A surface that mixes small hydrophobic side chains with charged ones poses a two-part problem: a binder must cover the nonpolar atoms while leaving each nearby charge either paired or in water. The target here, a bacterial response regulator receiver domain-containing protein, presents such a surface across two helices and their adjoining loops. All structures are computed, and each change in binding is a model's prediction for that variant, not a measurement.

Target sequence: MASVLVVDDEFGITEVLDALLTDAGHHVRRAINGRQALELVHEQRPDLILLDMMMPIMDGPTTLKAIRSDPQSASTPVILMSSLPPDKVVKMVDQAFESILTKPFRAKDAIEAINTALTGSA

Starting design, a 94-residue minibinder: DYELYEEVKRVIKEVARKQGIPENPEIEASIKDFPLGTQVSYALAILRGELFRTKVSPSLKIKFKRALVRYLLSNKAEDLREVAKVLREIIKEN

Modelled complex:
């Protein structure tokens, strides 16, 4: 059982991920933008963050940079979510991340990425 | 299949109506342009979240979640039919 933070303003996506993750026995918290995500990280560091790239108020690249800048969360695994091809997503960020889920993604691909990120924790 | 997807959409609305879950036009508009199968998946997942605050029995809530997850993972029509069956059990619970 792990603590997972899902950061995405697309309600359908966040509800799908909530269903999948809670069925797998994980605790899920949700944020609709990067500012809200950072507040939740500071309250309690998650074991994994799923981070959408395109969000209002505070976008994914800015949020990832902030996560990596805070010693408490600097090593927290992050999976990026985007409708853009992976080769474009990698150019948008300078910080480390575990993988990219390209929207629309299959539920099984999301679960596989999550499991891989959780087993690869340091 | 179109007919199955439309049937499931009707059942979702009936569950929501019986449980006093208000319609959310912003959410409906946000998924309207997605493929019909995606609309159904999102609507089902949203309904699951909304049912947490209802008086639907815990066992039916769990049964629905499990059927939904199976369908999301398999993408098979037979699993979607099982989701619909569980939603009809929720309708009859009154």
């Amino acid at each position: 059982m792990a603590s997972v933070l899902v950061v995405d303003d697309e309600f359908g996506i966040t509800e799908v991920l909530d269903a999948l993750l809670t069925d797998a026995g994980h605790h899920v918290r949700r944020a609709i933008n990067g500012r809200q995500a950072l507040e939740l990280v500071h309250e309690q560091r998650p074991d994994l963050i799923l981070l959408d790239m395109m969000m209002p108020i505070m976008d994914g690249p800015t949020t990832l940079k902030a996560i990596r800048s805070d010693p408490q969360s600097a090593s927290t695994p992050v999976i990026l979510m985007s409708s853009l091809p992976p080769d474009k997503v990698v150019k948008m960020v300078d910080q480390a991340f575990e993988s990219i889920l390209t929207k629309p993604f299959r539920a099984k691909d999301a679960i596989e990425a999550i499991n891989t990120a959780l087993t690869g924790s340091a | 299949d179109y007919e199955l997807y439309e049937e499931v959409k009707r059942v979702i609305k009936e569950v929501a109506r019986k449980q006093g879950i208000p319609e959310n036009p912003e959410i409906e508009a946000s998924i309207k342009d997605f493929p019909l199968g995606t609309q159904v998946s999102y609507a089902l997942a949203i309904l699951r979240g909304e049912l947490f605050r209802t008086k639907v029995s815990p066992s039916l809530k769990i049964k629905f979640k499990r059927a939904l997850v199976r369908y999301l993972l398999s993408n098979k029509a037979e699993d979607l039919r099982e989701v619909a069956k569980v939603l009809r059990e929720i309708i009859k619970e009154n």

The binder lays its third and fourth helices against the target helix running from Phe11 to Asp23. Each round makes substitutions in the parent, the best design so far, and is compared with it.

## Round 1: Lys65Arg and Leu73Arg

Two residues in the binder's fourth helix become arginine: Lys65, which touches target Asp23, and Leu73, which touches target Leu20 and Ala107. The variant is predicted to bind far worse and is dropped. No reliable binding pose emerges. A charge at the nonpolar Leu73 site is a plausible cause, but neither substitution is tested alone.

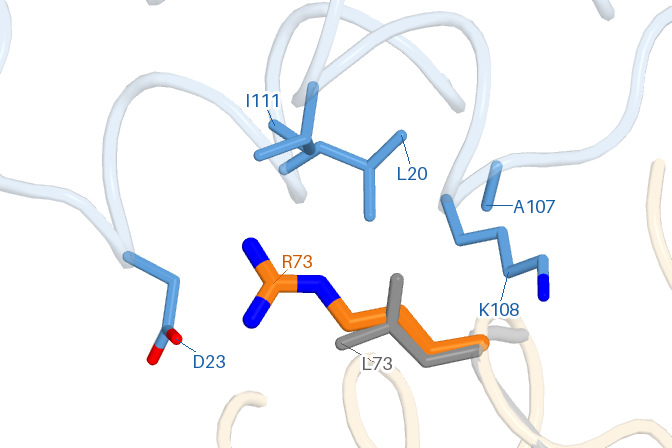
Leu73Arg overlaid on the parent's pose, with the old side chain in gray, the new in orange, and target Leu20, Asp23, Ala107, Lys108 and Ile111 in blue. In every panel, a dashed line is a polar contact in that particular model; the description keeps to bonds found in a majority of the models.

## Round 2: Tyr42Gln

Glutamine replaces Tyr42, a third-helix residue covering target Gly12, Ile13 and Val16. The modelled interaction is essentially unchanged, and the parent stays. Gln42 reaches only Gly12, which suggests that the ring's extra contacts contribute little.

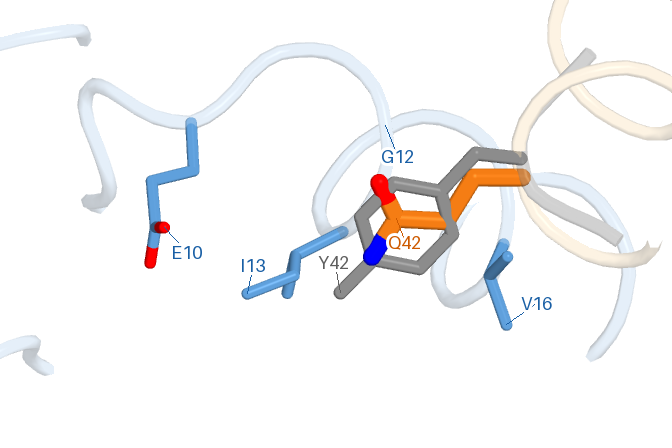
Tyr42Gln with target Glu10, Gly12, Ile13 and Val16.

## Round 3: Asn75Glu

Asn75, a binder loop residue that just grazes target Arg106, becomes glutamate. The modelled interaction gets much stronger, and this variant becomes the parent. Glu75 forms a salt bridge with Arg106. Its negative charge and longer reach probably turn a marginal contact into an anchor at the edge of the site.

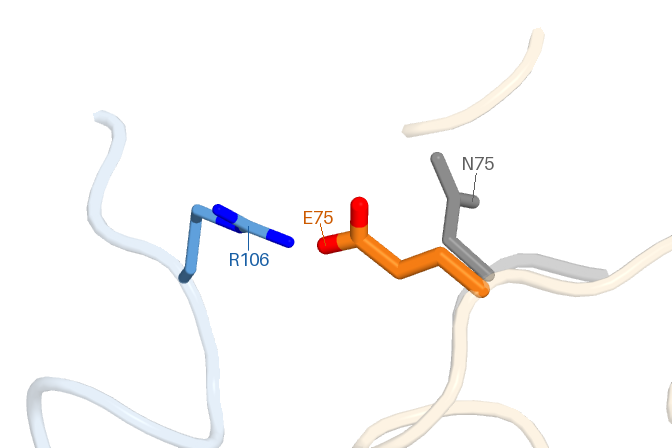
Asn75Glu with target Arg106.

## Round 4: Arg48Asn

In the parent's third helix, Arg48 forms a salt bridge with target Asp18 and rests against Ala19. Substituting asparagine is predicted to impair binding severely, so arginine stays. Asn48 only skims target Glu15 and Ala19, and it appears to lack both the length and the charge to engage this acidic stretch.

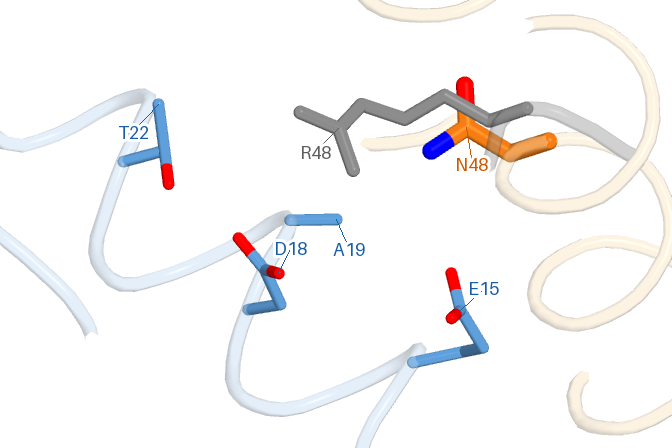
Arg48Asn with target Glu15, Asp18, Ala19 and Thr22.

## Round 5: Val69Lys

Lysine replaces Val69, which lies in the fourth helix against target Ala19 and Asp23. The substitution is computed to be highly unfavorable and is discarded. Lys69 finds no consistent partner, and the binder shifts: its second helix gains contacts while its Ala45 leaves target Glu15 and Val16. A long, charged side chain probably cannot fit where valine sits, even with an aspartate nearby.

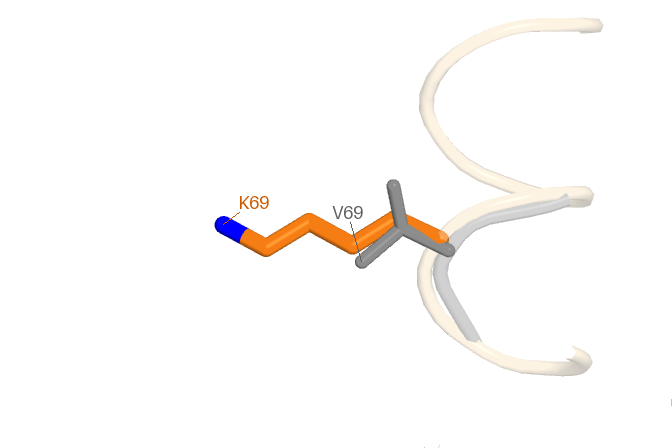
Val69Lys with the parent overlaid on the variant's pose and no target residue near enough to draw.

## Round 6: Ile46Gln and Arg48Phe

Binder Ile46, which contacts target Phe11, Gly12 and Glu15, becomes glutamine, while Arg48, the partner of target Asp18, becomes phenylalanine. The modelled interaction gets much weaker, and the parent stands. Gln46 only brushes Gly12, and Phe48 lies on Glu15 and Ala19 without a salt bridge. The binder moves toward target Pro104. Losing either the nonpolar packing or the charge pair could explain the result.

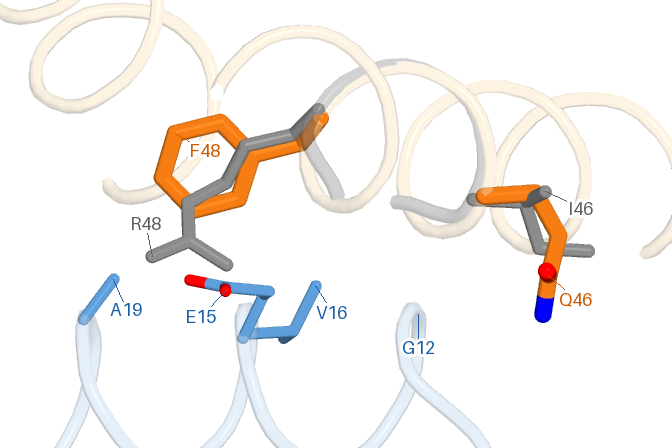
Ile46Gln and Arg48Phe with target Gly12, Glu15, Val16 and Ala19, the parent overlaid on the variant's pose.

## Round 7: Arg48Met and Leu73Tyr

Methionine replaces Arg48 opposite target Asp18 and Ala19, and tyrosine replaces Leu73, which in this parent touches target Leu20, Ala107 and Lys108. The pair is predicted to bind far worse and is not kept. Met48 meets target Glu15, while Tyr73 hydrogen-bonds to the Leu20 backbone and touches Asp23. The pose again slides toward Pro104. The missing salt bridge and the bulkier ring may both contribute.

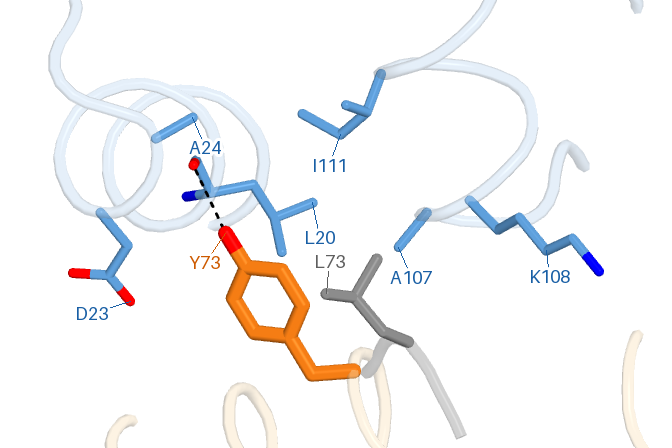
Leu73Tyr with target Leu20, Asp23, Ala24, Ala107, Lys108 and Ile111.

## Round 8: Ala45Asn

Ala45, in the binder's third helix, sits against target Glu15 and Val16. Changing it to asparagine is computed to be strongly unfavorable, and alanine is retained. The variant cannot be placed on the target with confidence. The likely reason is that the helices approach too closely here for a larger, polar side chain.

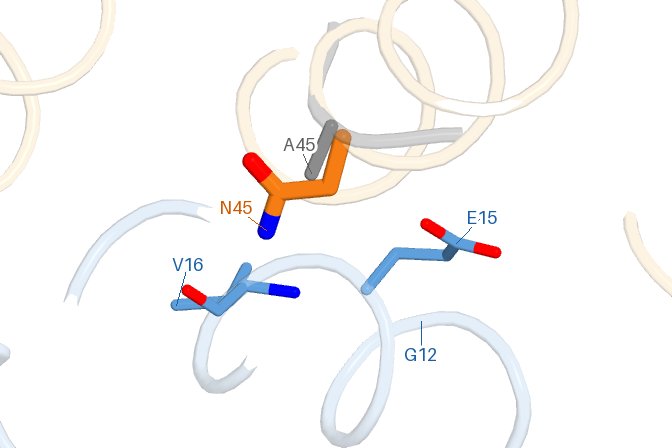
Ala45Asn overlaid on the parent's pose, with target Gly12, Glu15 and Val16.

## Round 9: Arg48Met and Gly49Asn

Arg48, paired with target Asp18, becomes methionine, and its neighbor Gly49, in faint contact with target Glu15, becomes asparagine. Together they are predicted to impair binding greatly, and neither is carried forward. There is no dependable pose to inspect. The result fits the other variants lacking Arg48, although Asn49 may share responsibility.

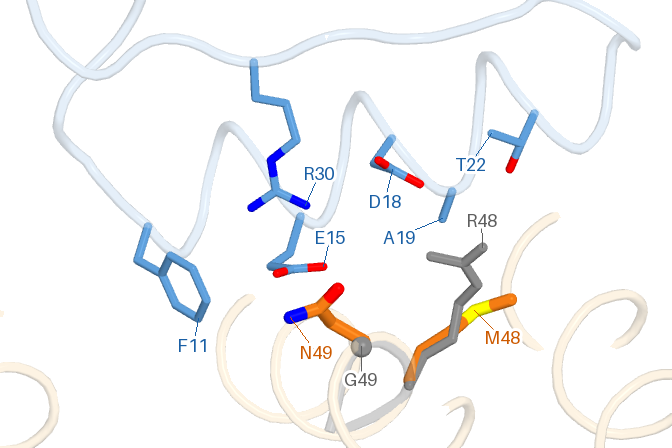
Arg48Met and Gly49Asn overlaid on the parent's pose, with target residues including Glu15, Asp18 and Ala19.

## Round 10: Phe34Tyr

Tyrosine replaces Phe34, a binder loop residue that scarcely reaches target Glu10. The variant is predicted to bind better and becomes the parent, with Glu75 retained. Tyr34 hydrogen-bonds to Glu10 and leans on target Pro104, while binder Lys65 gains contact with target Ala19. The added hydroxyl probably gives the carboxylate a partner while preserving the ring for packing.

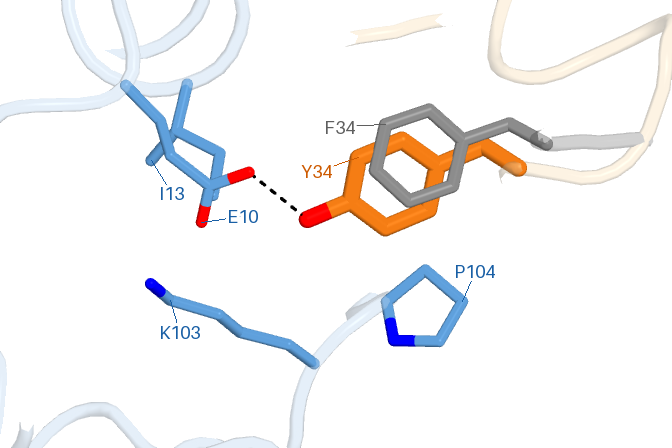
Phe34Tyr with target Glu10, Ile13, Lys103 and Pro104.

## Round 11: Ala45Asn

The substitution from round 8 is applied to the Tyr34 parent, where Ala45 still touches target Glu15 and Val16. The modelled interaction gets far weaker, and the variant is set aside. Again no credible pose results, suggesting a local shortage of space that the new loop contact cannot offset.

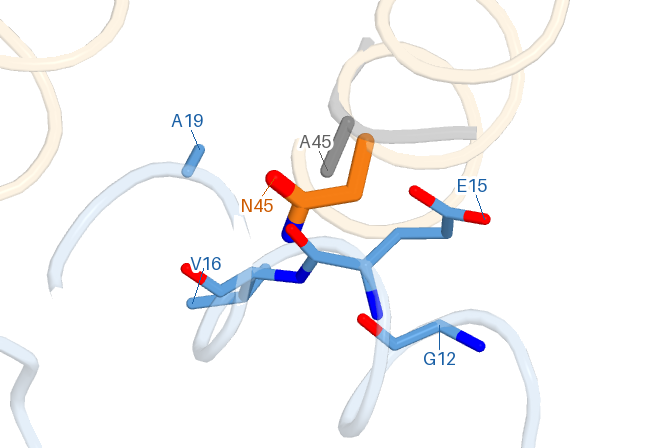
Ala45Asn overlaid on the parent's pose, with target Gly12, Glu15, Val16 and Ala19.

## Round 12: Gly49His and Leu72Phe

Histidine replaces Gly49, at the fringe of target Glu15, and phenylalanine replaces Leu72, a fourth-helix contact of target Leu20. The combination is computed to be unfavorable, so the parent remains. His49 lies against Glu15 and Phe72 spans Val16 and Leu20, while binder Lys65 loses its packing against target Thr22. These contacts do not clearly explain the decline.

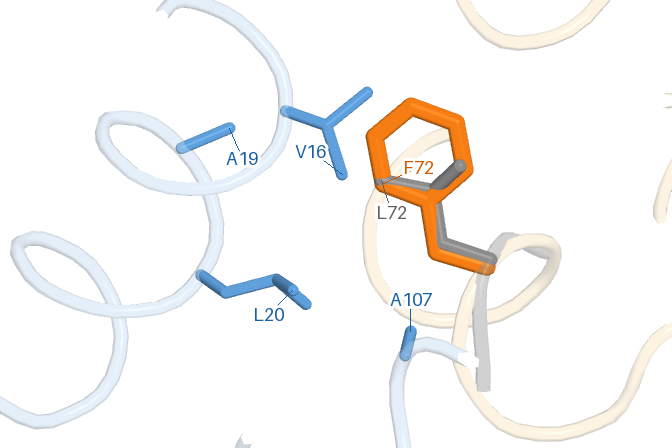
Leu72Phe with target Val16, Ala19, Leu20 and Ala107.

## Round 13: Val69Arg

Binder Val69, facing target Ala19 and Asp23, becomes arginine. This is predicted to impair binding sharply, and valine stays. Arg69 makes only glancing contact with target Leu20, Asp23 and Ala24. Binder Arg48 gains a salt bridge to Asp23, but Tyr34 loses its hydrogen bond, and Ala45 and Ile46 lose packing. As with lysine, a long cation here appears to disturb the wider interface.

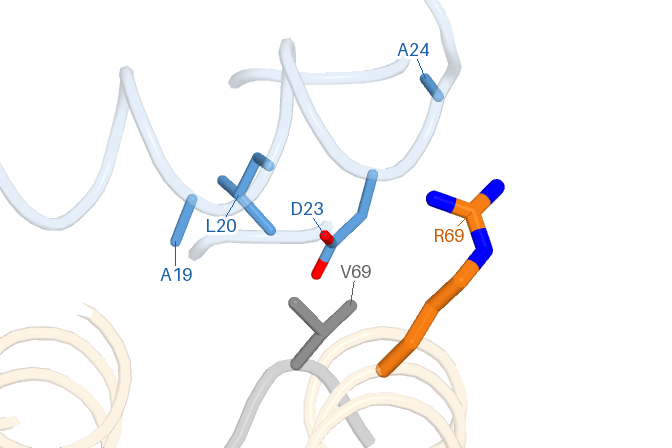
Val69Arg with target Ala19, Leu20, Asp23 and Ala24.

## Round 14: Ile27Tyr

Tyrosine replaces Ile27, which touches target Phe11 from the binder's second helix. The variant is predicted to bind about as well as the parent and is not adopted. Tyr27 contacts target Glu10 and Phe11 and hydrogen-bonds to Glu10 and the Gly12 backbone, but binder Tyr34 comes away from Pro104. The gains and the loss may cancel.

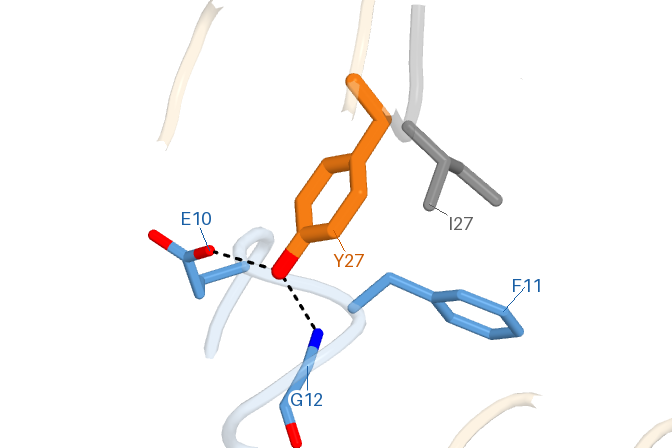
Ile27Tyr with target Glu10, Phe11 and Gly12.

## Round 15: Tyr42Gln and Lys65His

Binder Tyr42, over target Gly12, Ile13 and Val16, becomes glutamine. Lys65, which touches target Ala19, Thr22 and Asp23 and hydrogen-bonds to Thr22, becomes histidine. The modelled interaction gets stronger, and both substitutions enter the parent. Gln42 touches only Gly12. His65 hydrogen-bonds to the Ala19 backbone and stays against Thr22 and Asp23, while binder Val69 loses contact with Ala19. Because Tyr42Gln alone is neutral in round 2, the compact histidine is the likelier contributor, though that comparison uses an earlier parent.

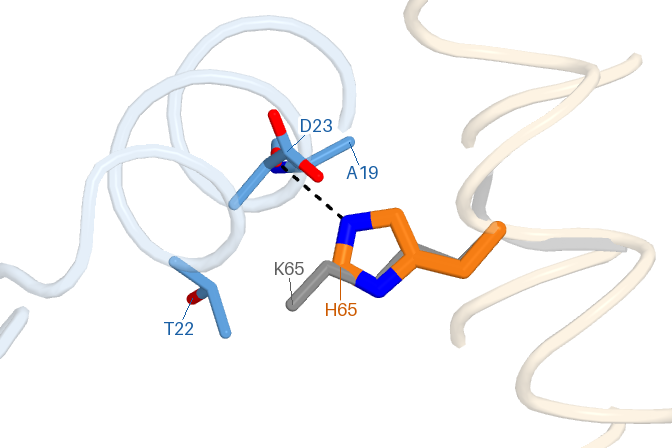
Lys65His with target Ala19, Thr22 and Asp23.

## Round 16: Gly49Thr

Threonine replaces Gly49, which makes minimal contact with target Glu15. The substitution is computed to be roughly neutral, and glycine is kept. Thr49 rests on Glu15 and hydrogen-bonds to it, perhaps merely replacing bonds that both groups otherwise make with water.

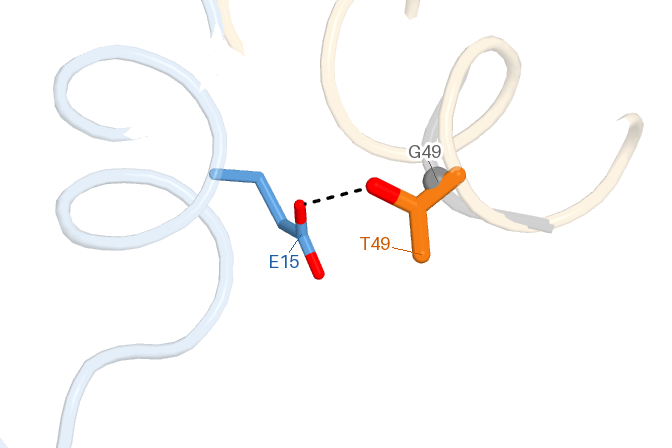
Gly49Thr with target Glu15.

## What the predictions favor

The best design comes from round 15. It carries Phe34Tyr, Tyr42Gln, Lys65His and Asn75Glu, and is predicted to bind far better than the starting design, with a confidently modelled interface.

Final sequence: DYELYEEVKRVIKEVARKQGIPENPEIEASIKDYPLGTQVSQALAILRGELFRTKVSPSLKIKFHRALVRYLLSEKAEDLREVAKVLREIIKEN

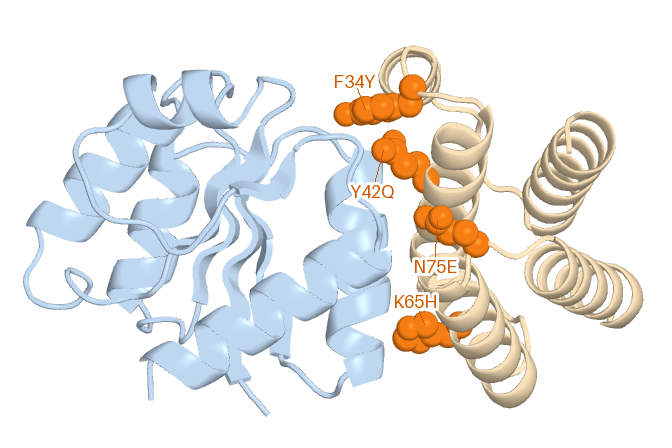
The final complex, with the target in pale blue, the binder in pale orange and the side chains that differ from the start as orange spheres.

The predictions favor a compact nonpolar center on the binder: a very small residue at 45 against target Glu15 and Val16, and valine at 69. Aliphatic Ile46, Leu72 and Leu73 cover the surface from target Phe11 to Leu20 and Ala107, although the evidence for them comes only from paired substitutions.

Around that center, they favor matched polar partners: binder Arg48 for target Asp18, Glu75 for target Arg106, Tyr34 for target Glu10 and, less certainly, His65 for the backbone of target Ala19. Binder positions 27, 42 and 49 tolerate the single substitutions tried, without a predicted gain.

The changes to avoid are removing Arg48, putting a larger polar residue at 45 and placing a long, positively charged one at 69. Extra contacts alone do not ensure stronger predicted binding, particularly when existing ones are lost in exchange.